The target was a response regulator, or possibly one domain of it, from unclassified Chloroflexota.

Target sequence: MESKARRNAGASAASQAAQADEDLVDVLLVEDDPSVLEMYRLKLELDGYRVNTALDGEEGLKKASDLKPDIIFLDIRLPKMDGLEVLRKLRAQDKTREIPVIILSNYDEEDLVARGLRLGAHEYLIKARTTPTSLSEGIEDWLKE

Starting minibinder, 63 residues: SIKKAIIKMGMLKTYAIMKSLFKKYKKAAAKADEDDDAAEEAKYLRKQLKKYEKKFDELWEMQ

Modelled complex:
């Protein structure tokens, strides 16, 4: 069975706004700042991704489990459950263990980066250096891994 | 600083424009398969959105 990413990338990077719902790549964004969340969401939706959002770690974990998105963008500093704990729990569940998780954080301390990658994050990105366009453009590659 | 405040104001303005254009774009795109005028409008709006996306990314990188 072909992956959703390959179908969506076939004509252009997730560019077809009129795609059938079940063919869309599902993205979960977990971020507690509503303004930041909406800025990333807007670009991803423009590029044809189906975007679900969560404003805290508990909501993020629940939605990841319920929706089984194709990719998760996860902040570390979150209310209720921090992002590293969310990641640990995602990797402990069979149904979410394989979902690519990209950490998207304001913090670039070496210990945090190392811990995130060791817990199974696919990438660690710094928000200030990650425009919404560059985030959207990376999805195709992260889905292949 | 005053530079950072100017950049933030530019980002908020650009975001507001993009949000408005995207709302119109979605409406036109939903009709595009069966309405040639809507298809043309969606195409125009996507071009305008790309212009503001570029401006937004430039401001993001300056903050």
């Amino acid at each position: 069975m072909e992956s959703k990413a390959r179908r969506n990338a076939g004509a252009s990077a997730a560019s077809q706004a009129a795609q059938a719902d079940e063919d869309l790549v599902d993205v979960l964004l977990v971020e507690d700042d509503p303004s930041v969340l909406e800025m990333y969401r807007l670009k991803l939706e423009l590029d044809g991704y189906r975007v679900n959002t969560a404003l805290d770690g508990e909501e993020g974990l629940k939605k990841a489990s319920d929706l089984k998105p194709d990719i998760i963008f996860l902040d570390i500093r979150l209310p209720k459950m921090d992002g590293l704990e969310v990641l640990r729990k995602l990797r402990a569940q069979d149904k979410t263990r394989e979902i690519p998780v990209i950490i998207l954080s304001n913090y670039d301390e070496e210990d945090l980066v190392a811990r995130g990658l060791r817990l199974g994050a696919h990438e660690y990105l710094i928000k200030a250096r990650t425009t919404p366009t560059s985030l959207s453009e990376g999805i195709e590659d992260w889905l292949k891994e | 600083s005053i530079k950072k405040a100017i950049i933030k104001m530019g980002m908020l303005k650009t975001y507001a424009i993009m949000k408005s254009l995207f709302k119109k774009y979605k409406k036109a795109a939903a009709k595009a398969d069966e309405d040639d005028d809507a298809a043309e409008e969606a195409k125009y709006l996507r071009k305008q959105l790309k212009k503001y996306e570029k401006k937004f990314d430039e401001l993001w990188e300056m903050q």

The site centered on a target helix bearing hydrophobic Met39, Leu42 and Leu46 among charged side chains, and extended to a second patch from Lys127 to Thr133. All structures and outcomes here were computed predictions; no binding was measured. Each design mutated the parent, the best binder up to that point.

The first design was M18I/D57T. Binder Met18, in helix 1, had rested on target Leu42, while binder Asp57, in helix 2, had touched target Thr131 and hydrogen-bonded to Thr133. The predicted effect was to reduce binding sharply relative to the parent. No reliable pose emerged, and the two mutations could not be judged separately.

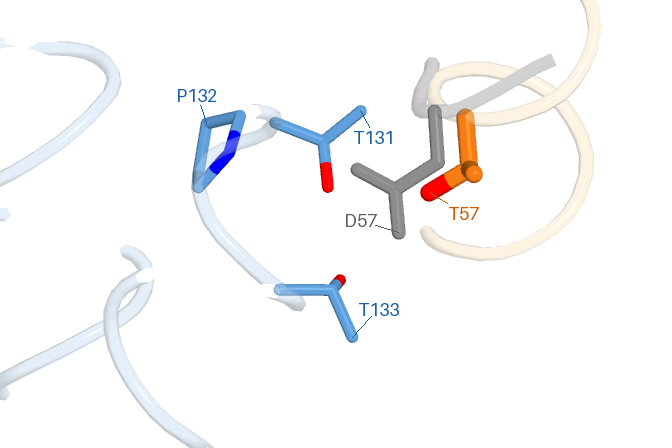
D57T, with the old side chain gray, the new one orange, and target Thr131, Pro132 and Thr133 blue. Each close-up shows one of several predicted models, with close polar atoms joined by dashes; some don't hold up in repeat predictions, and the text doesn't count them.

In A29K/R46K, binder Ala29 had lacked a stable contact, whereas Arg46, in helix 2, had packed against target Leu46 and formed a salt bridge with Asp47, near the like-charged Lys43. Relative to the parent, the pair weakened the modelled association. Binder Lys29 found no partner and Lys46 only grazed target Leu46, suggesting that lysine could not reproduce arginine's reach.

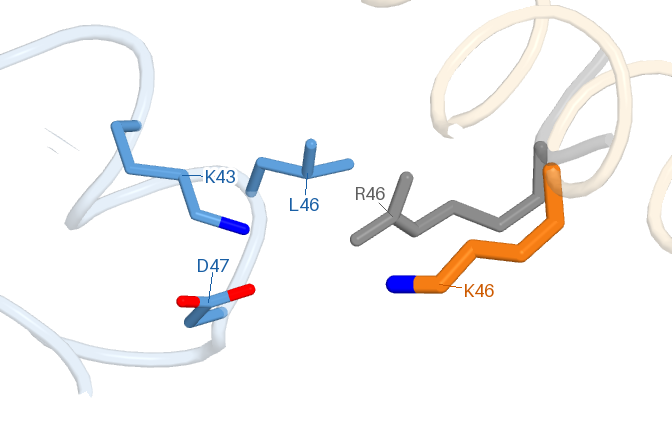
R46K beside target Lys43, Leu46 and Asp47.

L12P/F22I altered helix 1, where Leu12 had brushed target Met39 and Phe22 had covered target Leu42, Glu45 and Leu46. Predicted binding trailed far behind the parent's. The binder could not be placed confidently; proline may have disrupted the helix, or isoleucine covered too little surface.

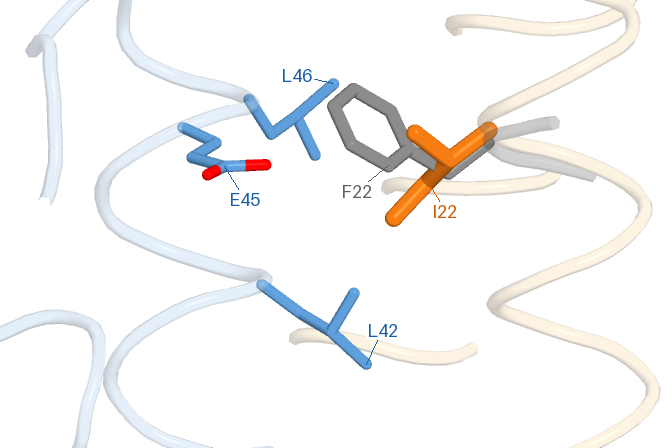
F22I with target Leu42, Glu45 and Leu46.

Y15K replaced a helix 1 tyrosine lying across target Glu38, Met39 and Leu42. The computed verdict was unfavorable. No dependable pose remained. Lysine might have paired with the glutamate, but probably could not replace the ring's packing.

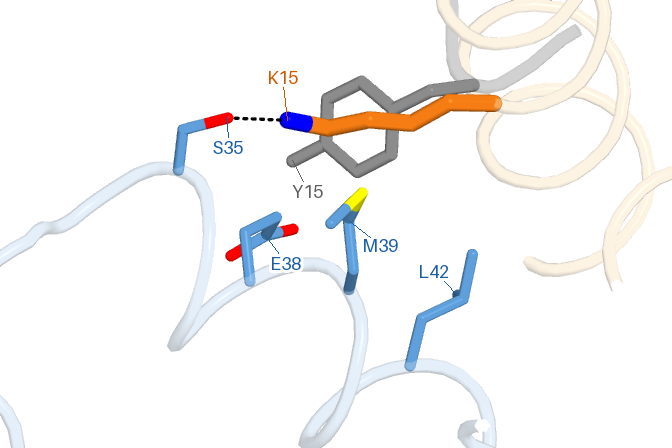
Y15K near target Ser35, Glu38, Met39 and Leu42.

Y15L/R46K changed that same tyrosine and the arginine paired with target Asp47. Its expected effect was to reduce binding. Binder Leu15 kept target Met39 and Leu42 but not Glu38, and binder Lys46 made no lasting contact. Binder Phe22 also left target Glu45. A new salt bridge from binder Lys19 to target Glu38 apparently did not compensate.

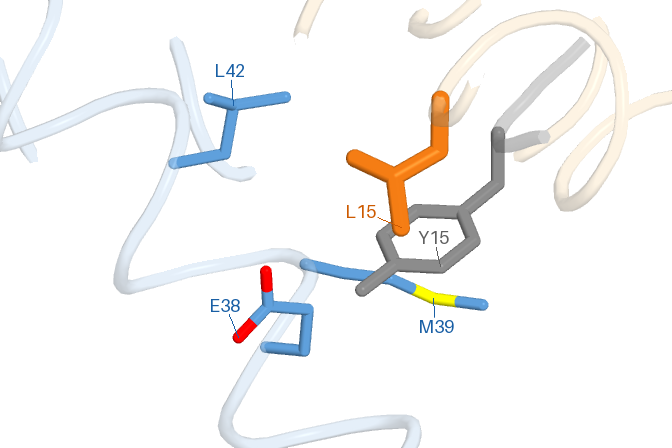
Y15L with target Glu38, Met39 and Leu42.

F22W/E61N replaced the phenylalanine over target Leu42, Glu45 and Leu46, and a helix 2 glutamate against target Thr131. It weakened the predicted association. Binder Trp22 kept the same partners, while Asn61 scarcely reached target Thr131, so the shorter side chain may have been responsible, although tryptophan's bulk could not be excluded.

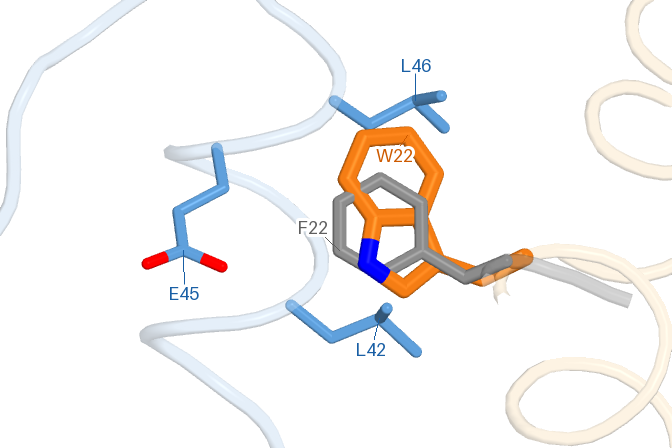
F22W beside target Leu42, Glu45 and Leu46.

Y25S removed a helix 1 ring with no persistent target contact. Modelled binding trailed that of the parent. Serine made no stable contact either, and binder Arg46 no longer sat near target Lys43. The contacts did not explain the decline.

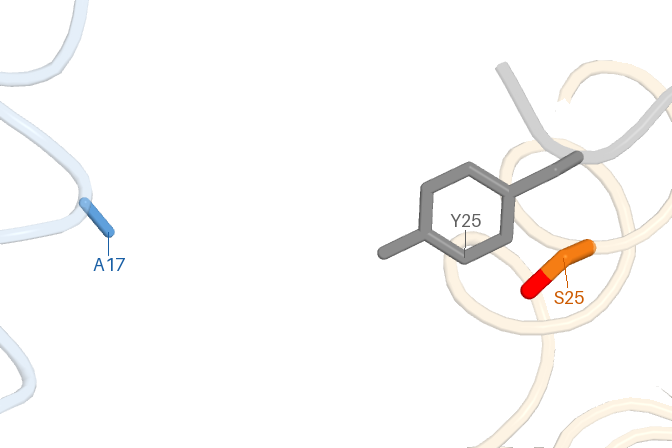
Y25S with target Ala17.

G10L/K13E changed two helix 1 residues, neither steadily touching the target. The predicted verdict was neutral, and the starting binder remained the parent. Both replacements also stayed out of the interface, which probably explained the indifference.

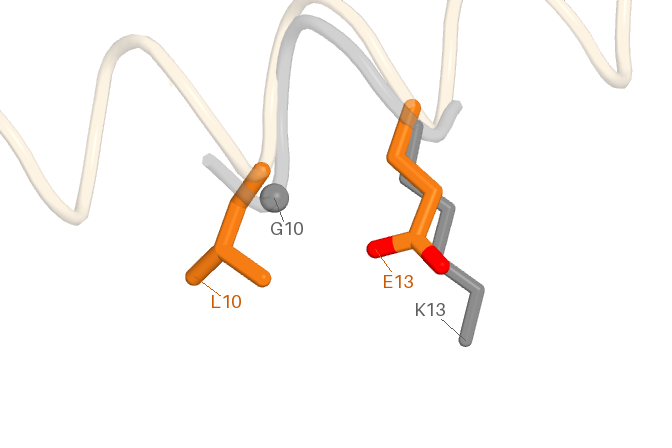
G10L/K13E, with no target residue close enough to draw.

Y25W/W60Q changed the noncontacting binder Tyr25 and, in helix 2, Trp60, which had nestled against target Met39, Tyr40, Thr131 and Pro132 and hydrogen-bonded to the Lys127 backbone. The computed effect was to reduce binding greatly. No convincing pose was found, plausibly because glutamine could not bridge both patches as the indole had, though neither mutation was tried alone.

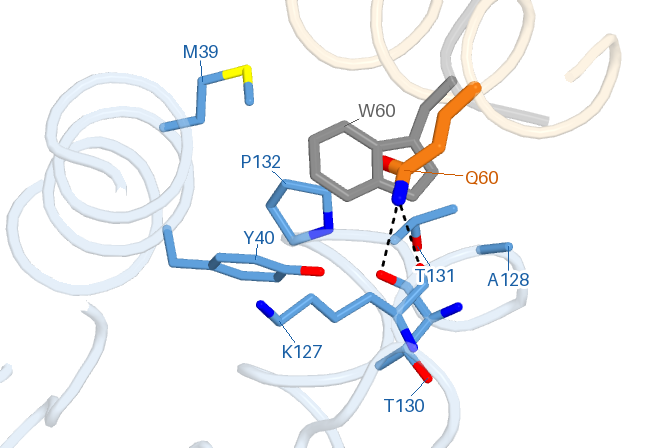
W60Q among target Met39, Tyr40, Lys127, Thr131 and Pro132.

F22Y/R46K altered the phenylalanine spanning target Leu42, Glu45 and Leu46 and the arginine bridging to Asp47. It weakened the modelled association. Binder Tyr22 kept target Leu46 and hydrogen-bonded to the Glu45 backbone but left Leu42, while binder Lys46 merely brushed target Ala13. The new hydrogen bond seemingly could not offset the lost packing and salt bridge.

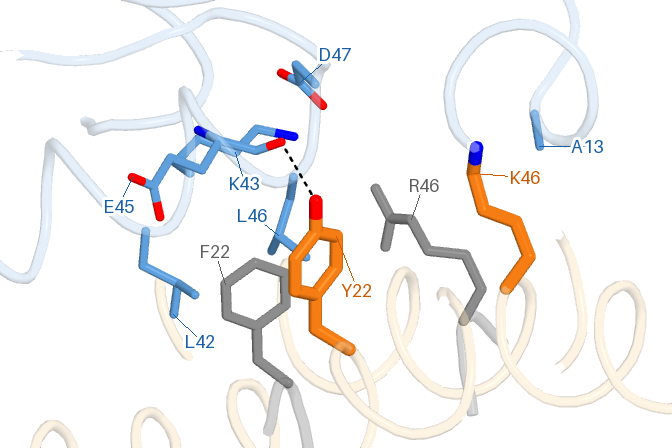
F22Y/R46K with target Ala13, Leu42, Lys43, Glu45, Leu46 and Asp47.

In L12D/K19L, binder Leu12 and Lys19, both in helix 1, had lightly touched target Met39 and Leu42, respectively. Predicted binding surpassed the parent's, and this design became the new parent. Both contacts stayed marginal, leaving the gain unexplained, though leucine may have suited the hydrophobic neighborhood better than lysine.

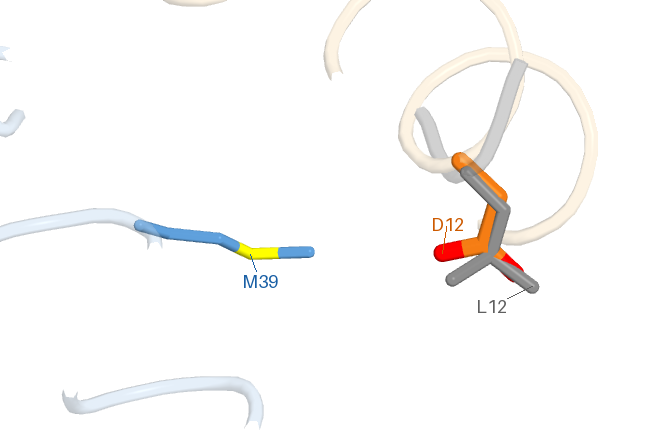
L12D beside target Met39.

Y15L/R46K was then repeated on this parent, where binder Tyr15 still covered target Glu38, Met39 and Leu42 but binder Arg46 had no stable partner. The computed verdict was strongly unfavorable. Binder Leu15 retained only target Met39, binder Lys46 rested on target Leu46, and binder Trp60 lost a hydrogen bond to the target Thr130 backbone. Leucine probably covered too little of the target helix.

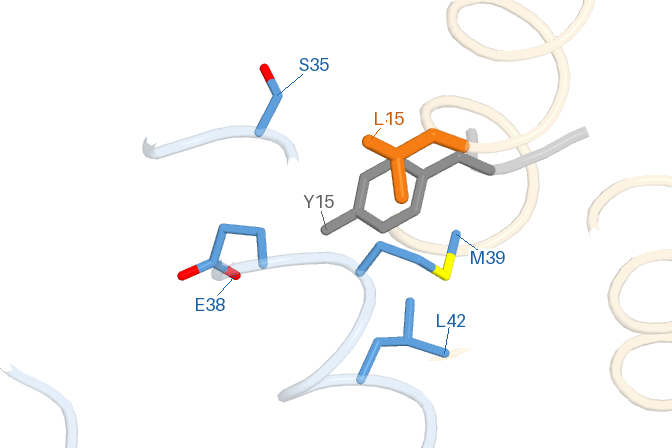
Y15L near target Ser35, Glu38, Met39 and Leu42.

E53L/D57T replaced two helix 2 acids. Binder Glu53 had packed against target Lys43 and Leu46, forming a salt bridge with the lysine near like-charged Asp47; binder Asp57 had engaged target Thr131 and Thr133. The expected effect was to reduce binding sharply. No trustworthy pose remained, perhaps because these polar contacts had oriented the helix. Both designs containing D57T fared badly, but neither isolated it.

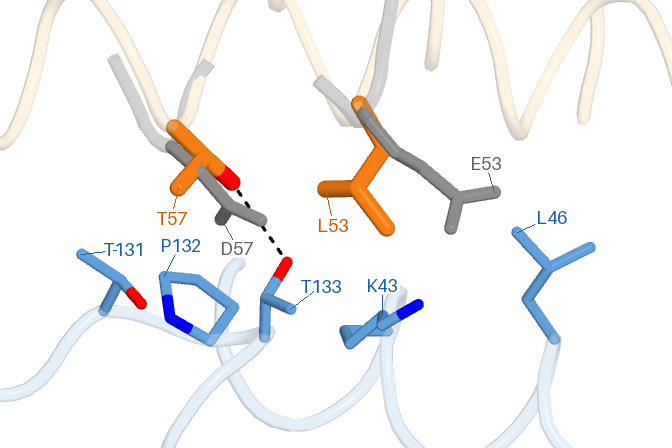
E53L/D57T with target Lys43, Leu46, Thr131, Pro132 and Thr133.

E61L replaced the helix 2 glutamate resting on target Thr131. It strengthened the predicted association and was carried forward. Binder Leu61 kept target Thr131 and added Arg129, suggesting that a hydrophobic side chain suited the threonine's methyl group and the arginine's aliphatic stem.

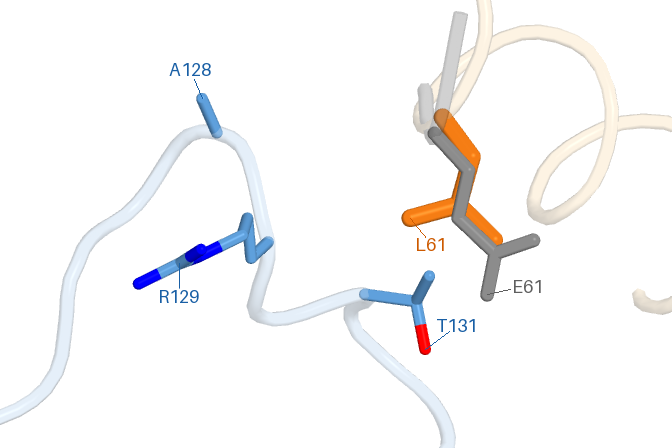
E61L beside target Ala128, Arg129 and Thr131.

In M11L/F56L, binder Met11, in helix 1, had grazed target Met39, while Phe56, in helix 2, had lain against target Met39 and Pro132. Modelled binding surpassed the parent's, and both mutations were kept. Both leucines packed against target Met39, although the Pro132 contact from position 56 disappeared. Binder Asp57 gained a hydrogen bond to the target Thr133 backbone, and binder Trp60 reached target Val36. Together, the leucines may have let the binder settle closer.

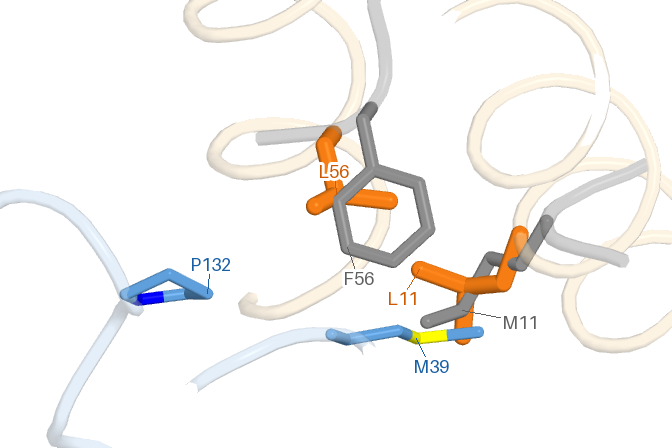
M11L/F56L with target Met39 and Pro132.

M18H/R46V changed the methionine on target Leu42 and the arginine that, in this parent, again engaged target Leu46 and Asp47. The predicted verdict was strongly unfavorable. The binder shifted, with His18 touching target Leu42 and Leu46 and binder Val46 finding no steady partner. Binder Leu56 reached target Pro132, but binder Glu53 withdrew from target Leu46 and Asp47, and binder Asp57 lost its backbone hydrogen bond. Valine was probably too short, and histidine perhaps too polar.

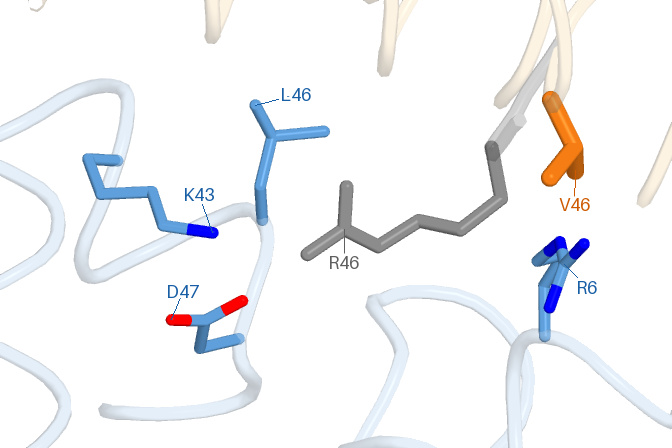
R46V near target Arg6, Lys43, Leu46 and Asp47.

D12Y/R46W replaced that same arginine and an aspartate skimming target Ser35 and Met39. It did essentially nothing to computed binding, and the parent was retained. Binder Tyr12 packed against target Ser35 and Met39, and binder Trp46 against target Leu46, without the salt bridge. Binder Glu53 left target Leu46, binder Leu56 left target Met39, and binder Lys50 approached the like-charged target Lys43. Gains and losses apparently cancelled.

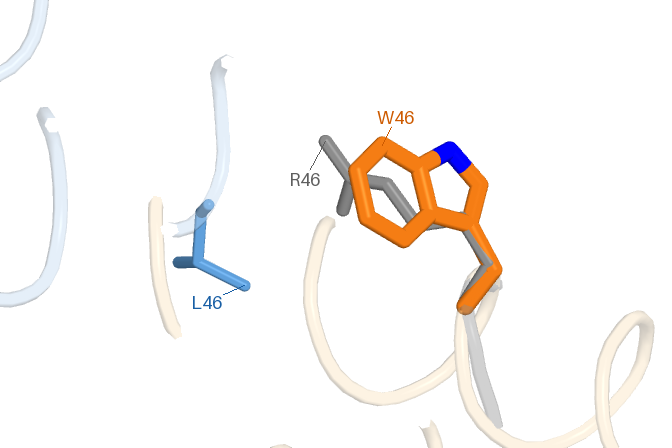
R46W beside target Leu46, with the old binder laid onto the new pose.

The best design overall was M11L/L12D/K19L/F56L/E61L, predicted to bind far better than the starting binder, through a confidently modelled interface.

Final sequence: SIKKAIIKMGLDKTYAIMLSLFKKYKKAAAKADEDDDAAEEAKYLRKQLKKYEKKLDELWLMQ

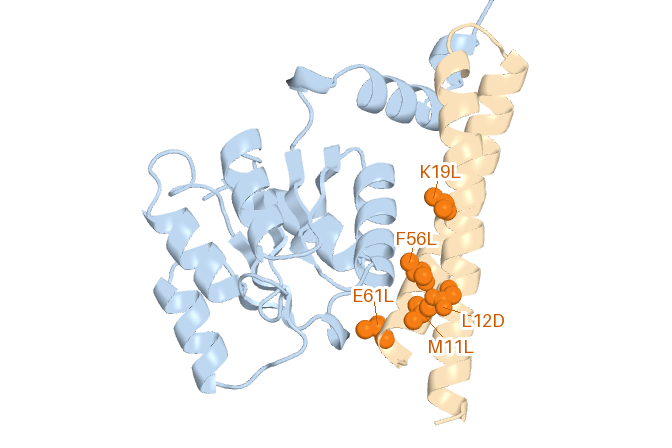
The final complex, with the target pale blue, the binder pale orange and the mutated side chains as orange spheres.

The predictions favored a hydrophobic binder face over target Met39, Leu42 and Leu46, made of aromatic Tyr15 and Phe22 with aliphatic Leu11, Met18, Leu49 and Leu56. Binder Trp60 joined the two patches with its large ring, and Leu61 covered target Arg129 and Thr131. Polar pairs lined the edge: binder Tyr15 with target Glu38, binder Arg46 with target Asp47, binder Glu53 with target Lys43, and binder Asp57 with target Thr133.

The predictions disfavored lysine at binder position 15 and serine at 25. With less certainty, since the mutations came in pairs, they also argued against proline in helix 1, leucine at 15, lysine or valine at 46, and the replacements tried for binder Met18, Phe22, Glu53, Asp57 and Trp60.